Designing a minibinder for a DUF1905 domain-containing protein

This site on a DUF1905 domain-containing protein from the Parcubacteria group mixes aromatic rings with polar loops and charges of both signs. A binder has to cover the greasy surfaces without burying polar groups that lack partners. Every structure here is computed rather than measured, as is every verdict on whether binding rises, falls or holds.

Target sequence: MKVKNLSFKAKVWLWPGESASWHFTSVPKEESVKLREKYKGLHRGWNSIKVQAKVGKTVWETSIFFDSKSAQYMLPLKASVRKAEGIFHGDPIQVKLKIL

Starting binder, 64 residues: MFKLIIKFAEDESEEEIKDFVSDGADTFVEDGKVTITVESKATAEEFADFLNNLFPFAKIEIEE

This is the structural model for those sequences.
């Protein structure tokens, strides 16, 4: 299986609720469809792919999650990463993903 | 207060949920279960719909 690297620019979006604001960015739709087709038989239960993510100087391991409504994988942006890189809702960010 | 309870079948799923919910909402993760506390039923229903879209094989319940 080839290791796949993705690089893209996307905005940070917020999924607001009364109790919490979750921050995400989305893998572009064309790349998301390709990833879904390549990896859709590999996971049991959850529609997710393990990745190493890099934004700015911060590198971390996490998962991306397929949203069937948008047909895009979503990358959660945890608070430690946002604080380290100065990321806020609406910001465009450059993301690099390495599929693990 | 309402509790949104997400149950998954495998330990692997718990790690993925932790990756998802690491943002620090009122969330508790234990033994294949995630509990999210929200203030209203309408908000709980919106979260449940969103989570069903992301985690189609999870069982999601809302309790008060």
């Amino acid at each position: 299986m080839k290791v796949k690297n993705l690089s893209f620019k996307a905005k940070v979006w917020l999924w607001p609720g009364e109790s919490a604001s979750w921050h995400f960015t989305s893998v572009p739709k064309e790349e998301s469809v390709k990833l879904r087709e390549k990896y859709k038989g590999l996971h049991r239960g959850w529609n997710s792919i393990k990745v190493q993510a890099k934004v700015g100087k911060t590198v971390w391991e996490t998962s991306i999650f397929f949203d069937s409504k948008s047909a895009q994988y979503m990358l959660p942006l945890k608070a430690s990463v946002r604080k380290a890189e100065g990321i806020f809702h609406g910001d465009p960010i450059q993301v690099k993903l390495k599929i693990l | 207060m309402f509790k949104l309870i997400i149950k998954f079948a495998e330990d692997e799923s718990e790690e993925e949920i932790k990756d998802f919910v690491s943002d620090g909402a009122d969330t508790f993760v234990e033994d294949g279960k995630v509990t999210i506390t929200v203030e209203s039923k309408a908000t709980a229903e919106e979260f449940a719909d969103f989570l069903n879209n992301l985690f189609p094989f999870a069982k999601i319940e809302i309790e008060e």

Each round makes substitutions in the template, the best binder so far. Residues belong to the binder unless identified as the target's.

1. Q: Asp19 in helix 1 touches target Thr62 and hydrogen-bonds to target Ser63, while Phe47 in helix 2 rests on target Trp15. What does D19M+F47V do? A: The variant scores about level, and the template stays. Met19 loses the hydrogen bonds, while Val47 adds contacts with target Pro16 and Trp22, so the effects may cancel.

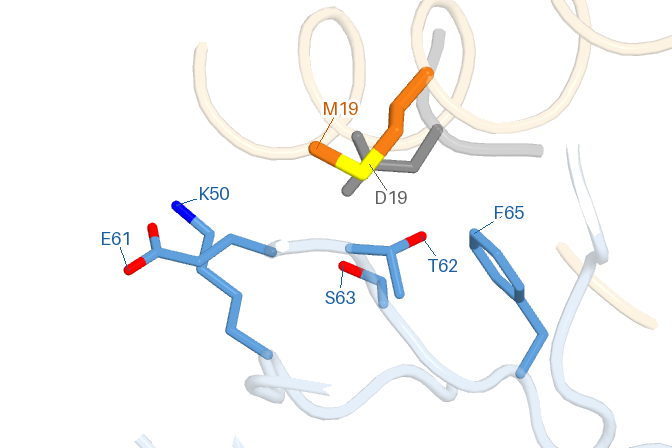
D19M near target Thr62 and Ser63, with the old side chain gray, the new one orange and target residues blue. In every panel, a dashed line is a polar contact in that particular model; only those that persist from model to model count as bonds in the text.

2. Q: Phe50 lies against target Trp15, Trp22, Phe24 and Met74, Pro56 grazes target Asn47, and Asp19 bonds to target Ser63. How does D19L+F50V+P56A fare? A: It is less likely to bind, by the model. No reliable pose emerges, though valine plausibly cannot fill the space of the Phe50 ring.

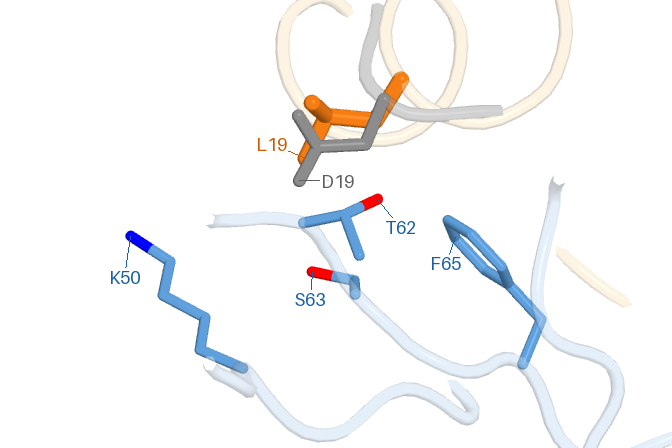
D19L near target Thr62, Ser63 and Phe65.

3. Q: In helix 2, Ala42 has no steady partner, Phe47 touches target Trp15, and Leu54 meets target Asp67 and Met74. What follows from A42R+F47V+L54I? A: A predicted gain makes this the template. The binder shifts: Val47 reaches target Trp15, Pro16 and Trp22, Ile54 meets target Phe65, and Gly24 pairs backbones with target Ser21. Arg42 stays free, so the compact branched residues may be improving the fit.

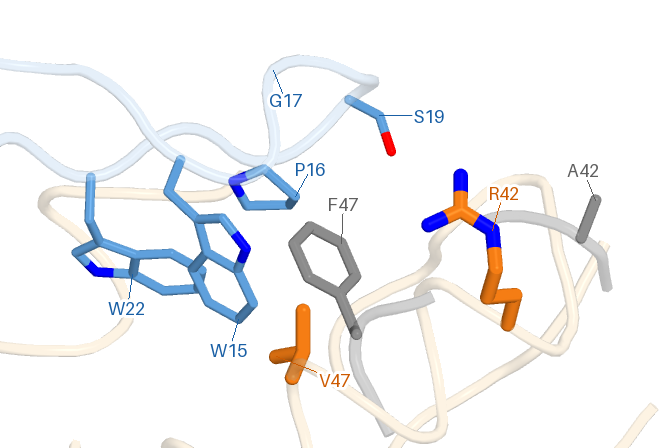
F47V+A42R, with target Trp15, Pro16 and Trp22.

4. Q: Ser13 now lacks a steady contact, while Thr43 in helix 2 touches target Pro16 and bonds to target Glu18. Does S13T+T43E matter? A: Predicted binding is about unchanged, and the template stands. In a shifted pose, Glu43 hydrogen-bonds to the backbone of target Glu18, Ser19 and Ala20. Repulsion from target Glu18 and a lost bond between Thr37 and target Ser19 may offset this.

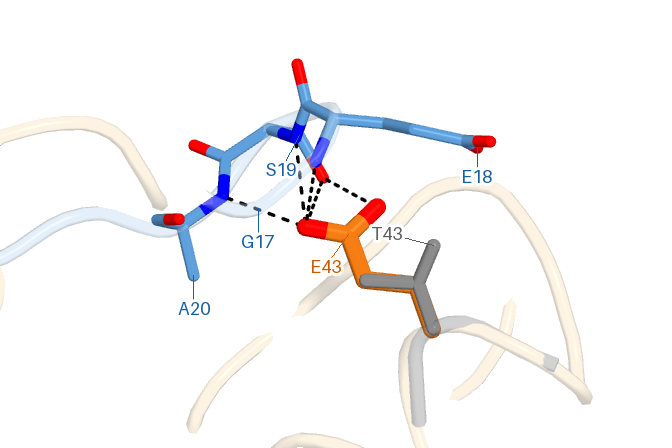
T43E near target Glu18, Ser19 and Ala20, with the old binder laid onto the new pose.

5. Q: Loop residue Ala25 touches target Ala20, and Ile36 in strand 3 brushes target Trp22. What about A25G+I36V? A: The variant scores below the template. Gly25 loses its contact, and the shifted binder gives up others at target Pro16 and Ser19. Glycine may loosen the binder's loop.

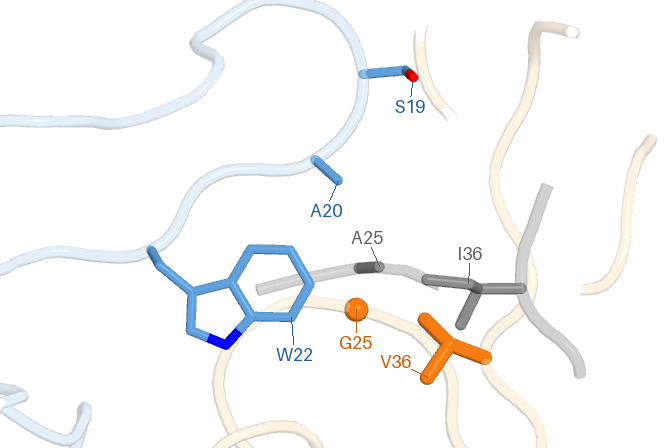
A25G+I36V near target Ser19, Ala20 and Trp22.

6. Q: Phe20 in helix 1 meets target Trp22 and Pro76, Ala25 touches target Ala20, and Glu10 has no steady partner. What does E10D+F20I+A25S bring? A: The prediction hardly moves, so the template is kept. Ile20 adds target Phe24 and Phe65 as the pose shifts, but Ser25 loses contact and Gly24 loses its backbone bond, perhaps an even trade.

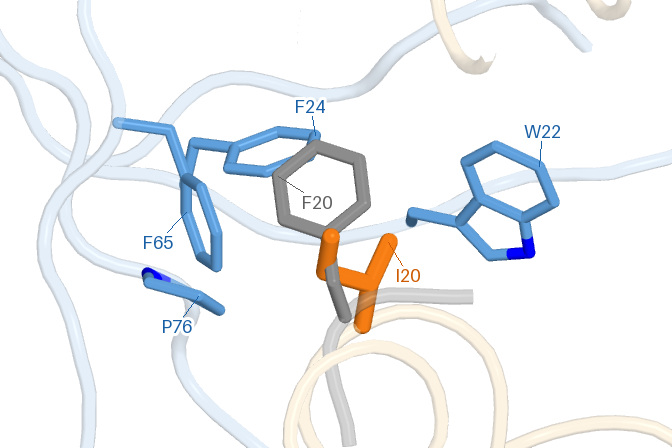
F20I near target Trp22, Phe24, Phe65 and Pro76, with the old binder laid onto the new pose.

7. Q: Loop residue Glu39 sits near the like-charged target Glu18, Thr43 contacts target Pro16 and Glu18, and Phe20 meets target Trp22 and Pro76. How does F20I+E39V+T43E compare? A: It is expected to be a stronger binder and becomes the template. Ile20 touches target Phe65, Glu43 grips the target loop's backbone, and Val39 makes a backbone bond with target Ser19. F20I and T43E each appeared in a level round, so removing the neighboring charge may let Glu43 pay off.

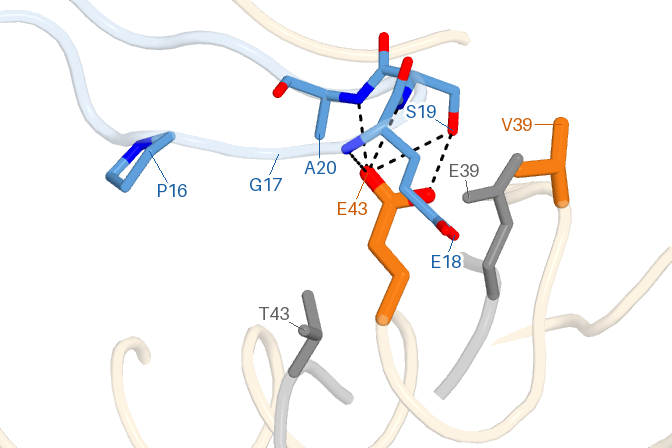
T43E+E39V near target Glu18, Ser19 and Ala20.

8. Q: Loop residue Asp23 bonds to the backbone of target Ala79 and forms a salt bridge with target Arg82. Pro56 touches target Asn47, and Phe57 meets target Arg44 and Gly45. What comes of D23L+P56T+F57L? A: The predicted loss is large. The binder cannot be placed with confidence, but leucine's inability to make Asp23's polar bonds is a likely contributor.

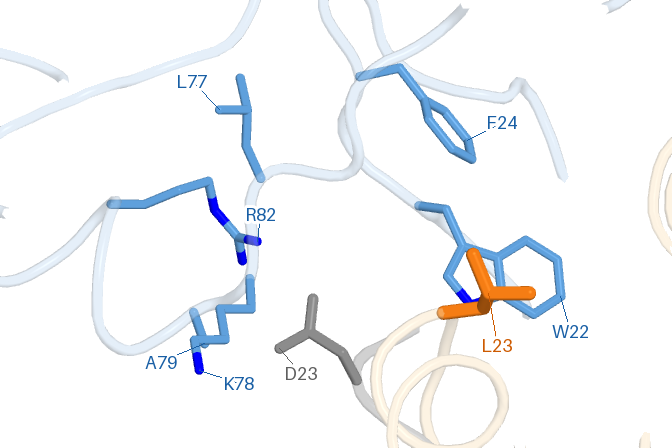
D23L near target Lys78, Ala79 and Arg82, with the variant laid onto the earlier pose.

9. Q: Val21 and Ala25 contact target Trp22, and Asp23 engages target Lys78, Ala79 and Arg82. Where does V21F+D23I+A25F land? A: It scores far below the template. All three new side chains touch target Trp22, but position 23 loses its hydrogen bond and salt bridge. Added hydrophobic contact apparently does not compensate.

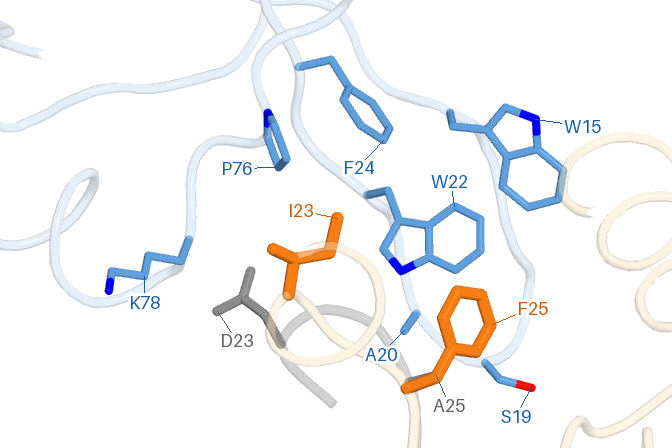
D23I+A25F near target Ala20, Trp22, Phe24 and Lys78.

10. Q: Asp19 now has no steady contact, Glu46 leans on target Trp15, and Asn53 bonds to target Asp67 and Ser68. What does D19I+E46M+N53D do? A: The variant is more likely to bind, by the model, and becomes the template. Ile19 covers target Phe65 and Pro76, and Met46 covers target Trp15 and Pro16. Asp53 bonds to target Ser68 despite the acidic target Asp67 nearby. Replacing acids beside nonpolar surfaces probably helps.

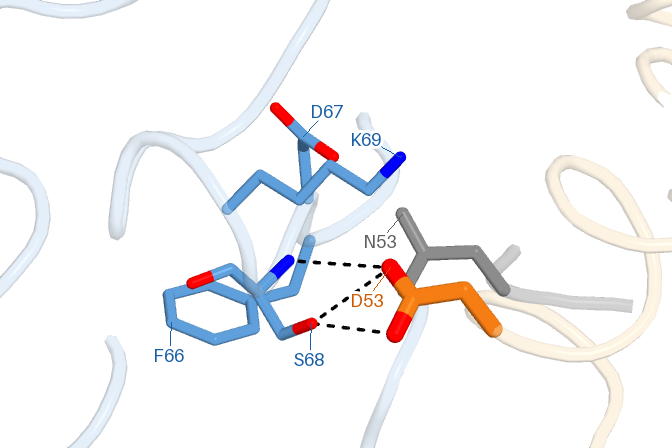
N53D near target Asp67, Ser68 and Lys69.

11. Q: Ile20 touches target Phe24 and Phe65, Asp23 bonds to target Ala79, and Glu43 holds the backbone of target Glu18 through Ala20. What is the effect of I20N+D23R+E43M? A: A much weaker binder is expected. There is no dependable pose to inspect, but each substitution discards the chemistry of an existing contact, and target Lys78 and Arg82 may repel Arg23.

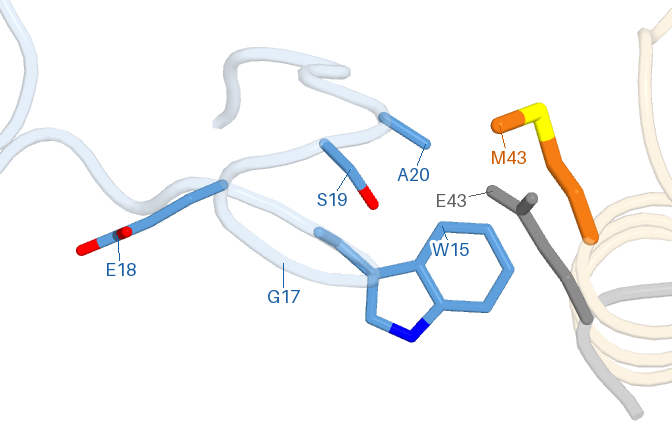
E43M near target Glu18, Ser19 and Ala20.

12. Q: Glu16 in helix 1 bonds to target Ser48 and Ser63, Ile54 touches target Phe65 and Met74, and Glu30 has no steady partner. How does E16D+E30G+I54T turn out? A: This is a predicted loss. Asp16 keeps both bonds and adds a salt bridge with target Lys50, whereas Thr54 loses target Met74. The polar threonine, or a flexible glycine in strand 2, may be responsible.

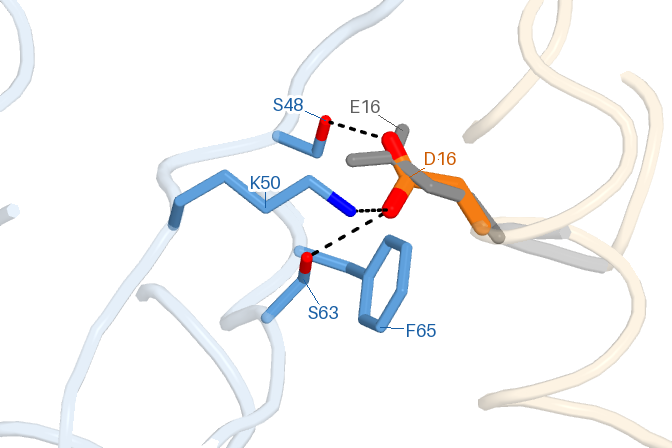
E16D near target Ser48, Lys50, Ser63 and Phe65.

13. Q: Glu16 contacts target Ser48, Ser63 and Phe65, and Ala25 rests on target Trp22. What happens with E16I+A25W? A: Binding is far less likely, by the model. Trp25 spreads across the target loop, but Ile16 holds nothing and Val21 leaves target Trp22. Lost hydrogen bonds and crowding could both contribute.

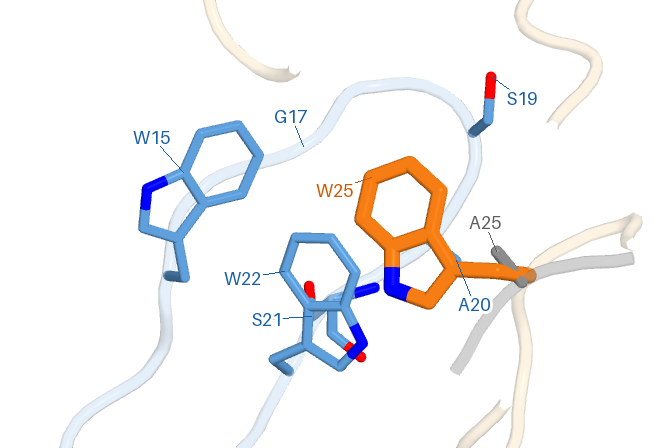
A25W near target Trp15, Ser21 and Trp22.

14. Q: Glu16 and Ala25 have those same partners, and Asp53 bonds to target Ser68. What of E16L+A25L+D53S? A: It scores far below the template. Leu25 touches target Ser19, Ala20 and Trp22, but Leu16 disengages and Ser53 only skims the surface. Again, extra bulk seems a poor exchange for hydrogen bonds.

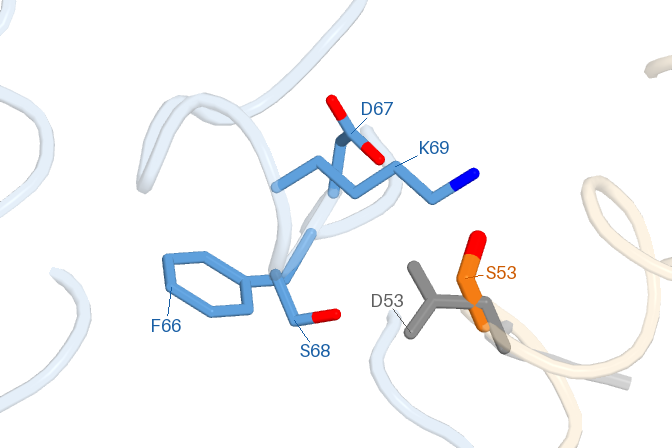
D53S near target Asp67, Ser68 and Lys69.

15. Q: Loop residues Phe8 and Ser13 have no lasting target contact in the template. Does F8P+S13T change anything? A: It brings a predicted gain and is carried forward. Neither new residue holds the target, and Ile19 loses target Pro76, so the contacts do not explain the result.

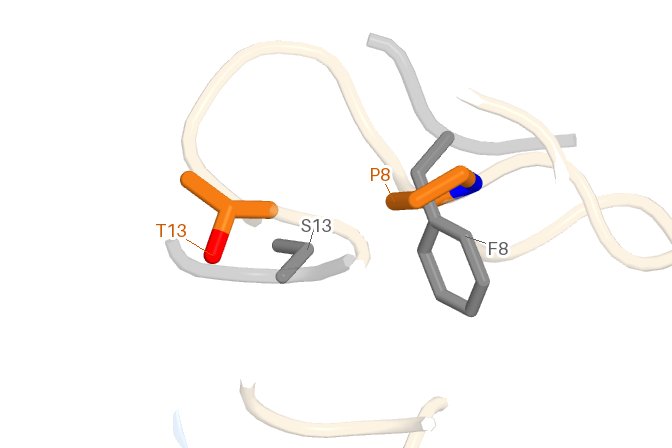
S13T+F8P, with no target residue close enough to draw.

16. Q: Met46 touches target Trp15 and Pro16, Val47 touches target Trp15 and Trp22, and Phe57 meets target Gly45. How does M46R+V47L+F57M perform? A: A large predicted loss follows. Arg46 and Leu47 keep the tryptophan contacts, while Met57 disengages and Ile36 loses target Trp22. Charge at 46 or altered shape at 47 may suit this aromatic patch poorly.

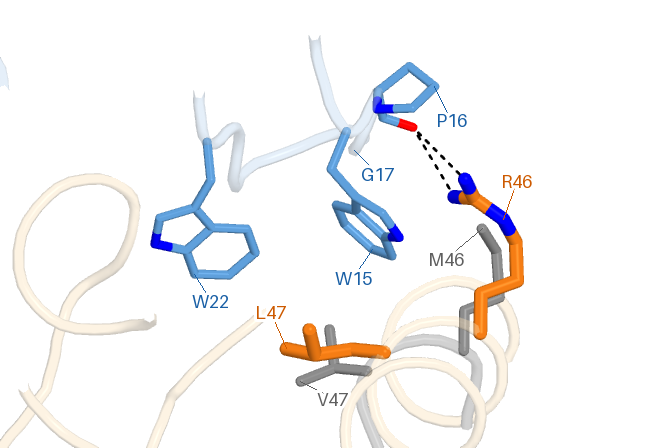
M46R+V47L near target Trp15, Pro16 and Trp22.

17. Q: Glu43 bonds to the target loop's backbone, and Met46 and Val47 share target Trp15. What does E43N+M46I+V47D yield? A: It is expected to bind much more weakly. Asn43 bonds only to target Glu18, Ile46 loses target Pro16, and Asp47 bonds to target Trp15 but puts a charge against target Trp22. The lost backbone bonds and the cost of shielding that acid from water are plausible causes.

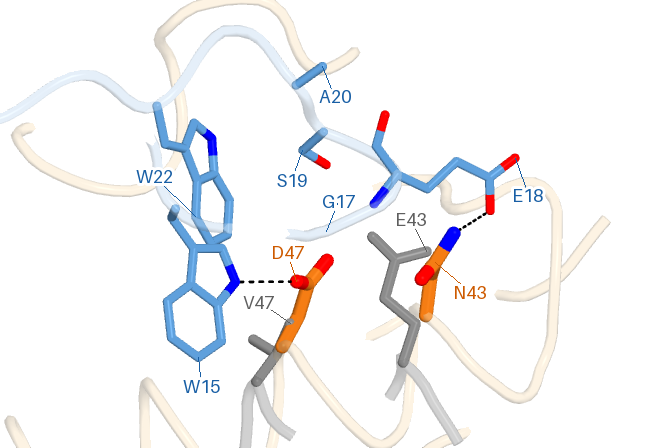
E43N+V47D near target Trp15, Glu18 and Trp22.

18. Q: Glu16 contacts target Ser48, Ser63 and Phe65, and Phe57 touches target Gly45. What results from E16D+F57G? A: The variant scores above the template and replaces it. Asp16 keeps target Ser48 and Phe65, Gly57 has no steady partner, and Asp53 gains a backbone bond with target Ser68. These small changes explain little, but the result suggests that E16D was not the problem in round 12.

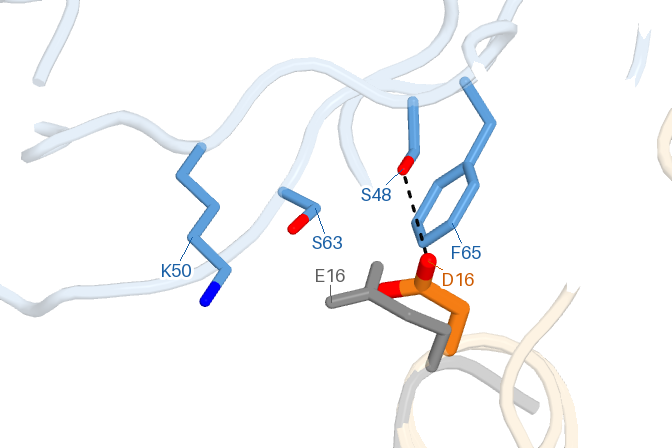
E16D beside target Ser48, Lys50, Ser63 and Phe65.

The round 18 design is the best overall, scoring far above the start with a confidently predicted interface. It carries F8P+S13T+E16D+D19I+F20I+E39V+A42R+T43E+E46M+F47V+N53D+L54I+F57G.

Final binder: MFKLIIKPAEDETEEDIKIIVSDGADTFVEDGKVTITVVSKREAEMVADFLNDIFPGAKIEIEE

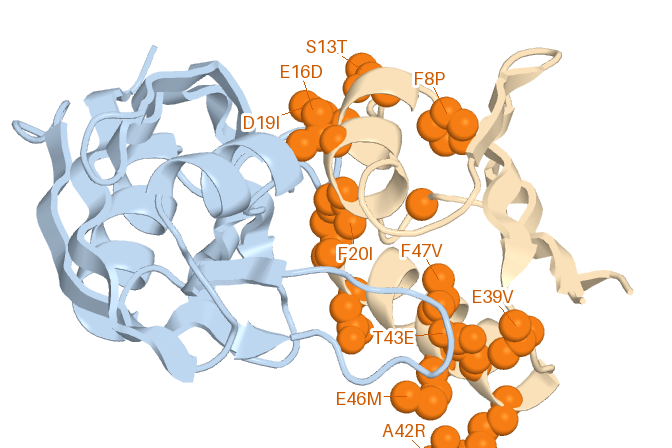
The whole final complex, with the target pale blue, the binder pale orange and side chains that differ from the start as orange spheres.

Because substitutions came in groups, what this target wants at each position is an inference. The predictions favor hydrophobic cover for its aromatic residues: Ile19, Ile20, Ile54 and Phe55 around target Phe65, Met46 and Val47 on target Trp15, and Phe50 spanning target Trp15, Phe24 and Met74. Beside target Trp22, they favor a small alanine at 25.

Around that core, they favor acids with specific partners: Asp16 with target Ser48, Asp23 with target Ala79 and Arg82, Asp53 with target Ser68 and Lys69, and Glu43 with the backbone of target Glu18 through Ala20, alongside a neutral residue at 39. They argue against replacing Asp23 or Glu43, putting hydrophobic residues at 16, using glycine or bulky residues at 25, shrinking Phe50, and introducing polar side chains at 20, 46, 47 or 54.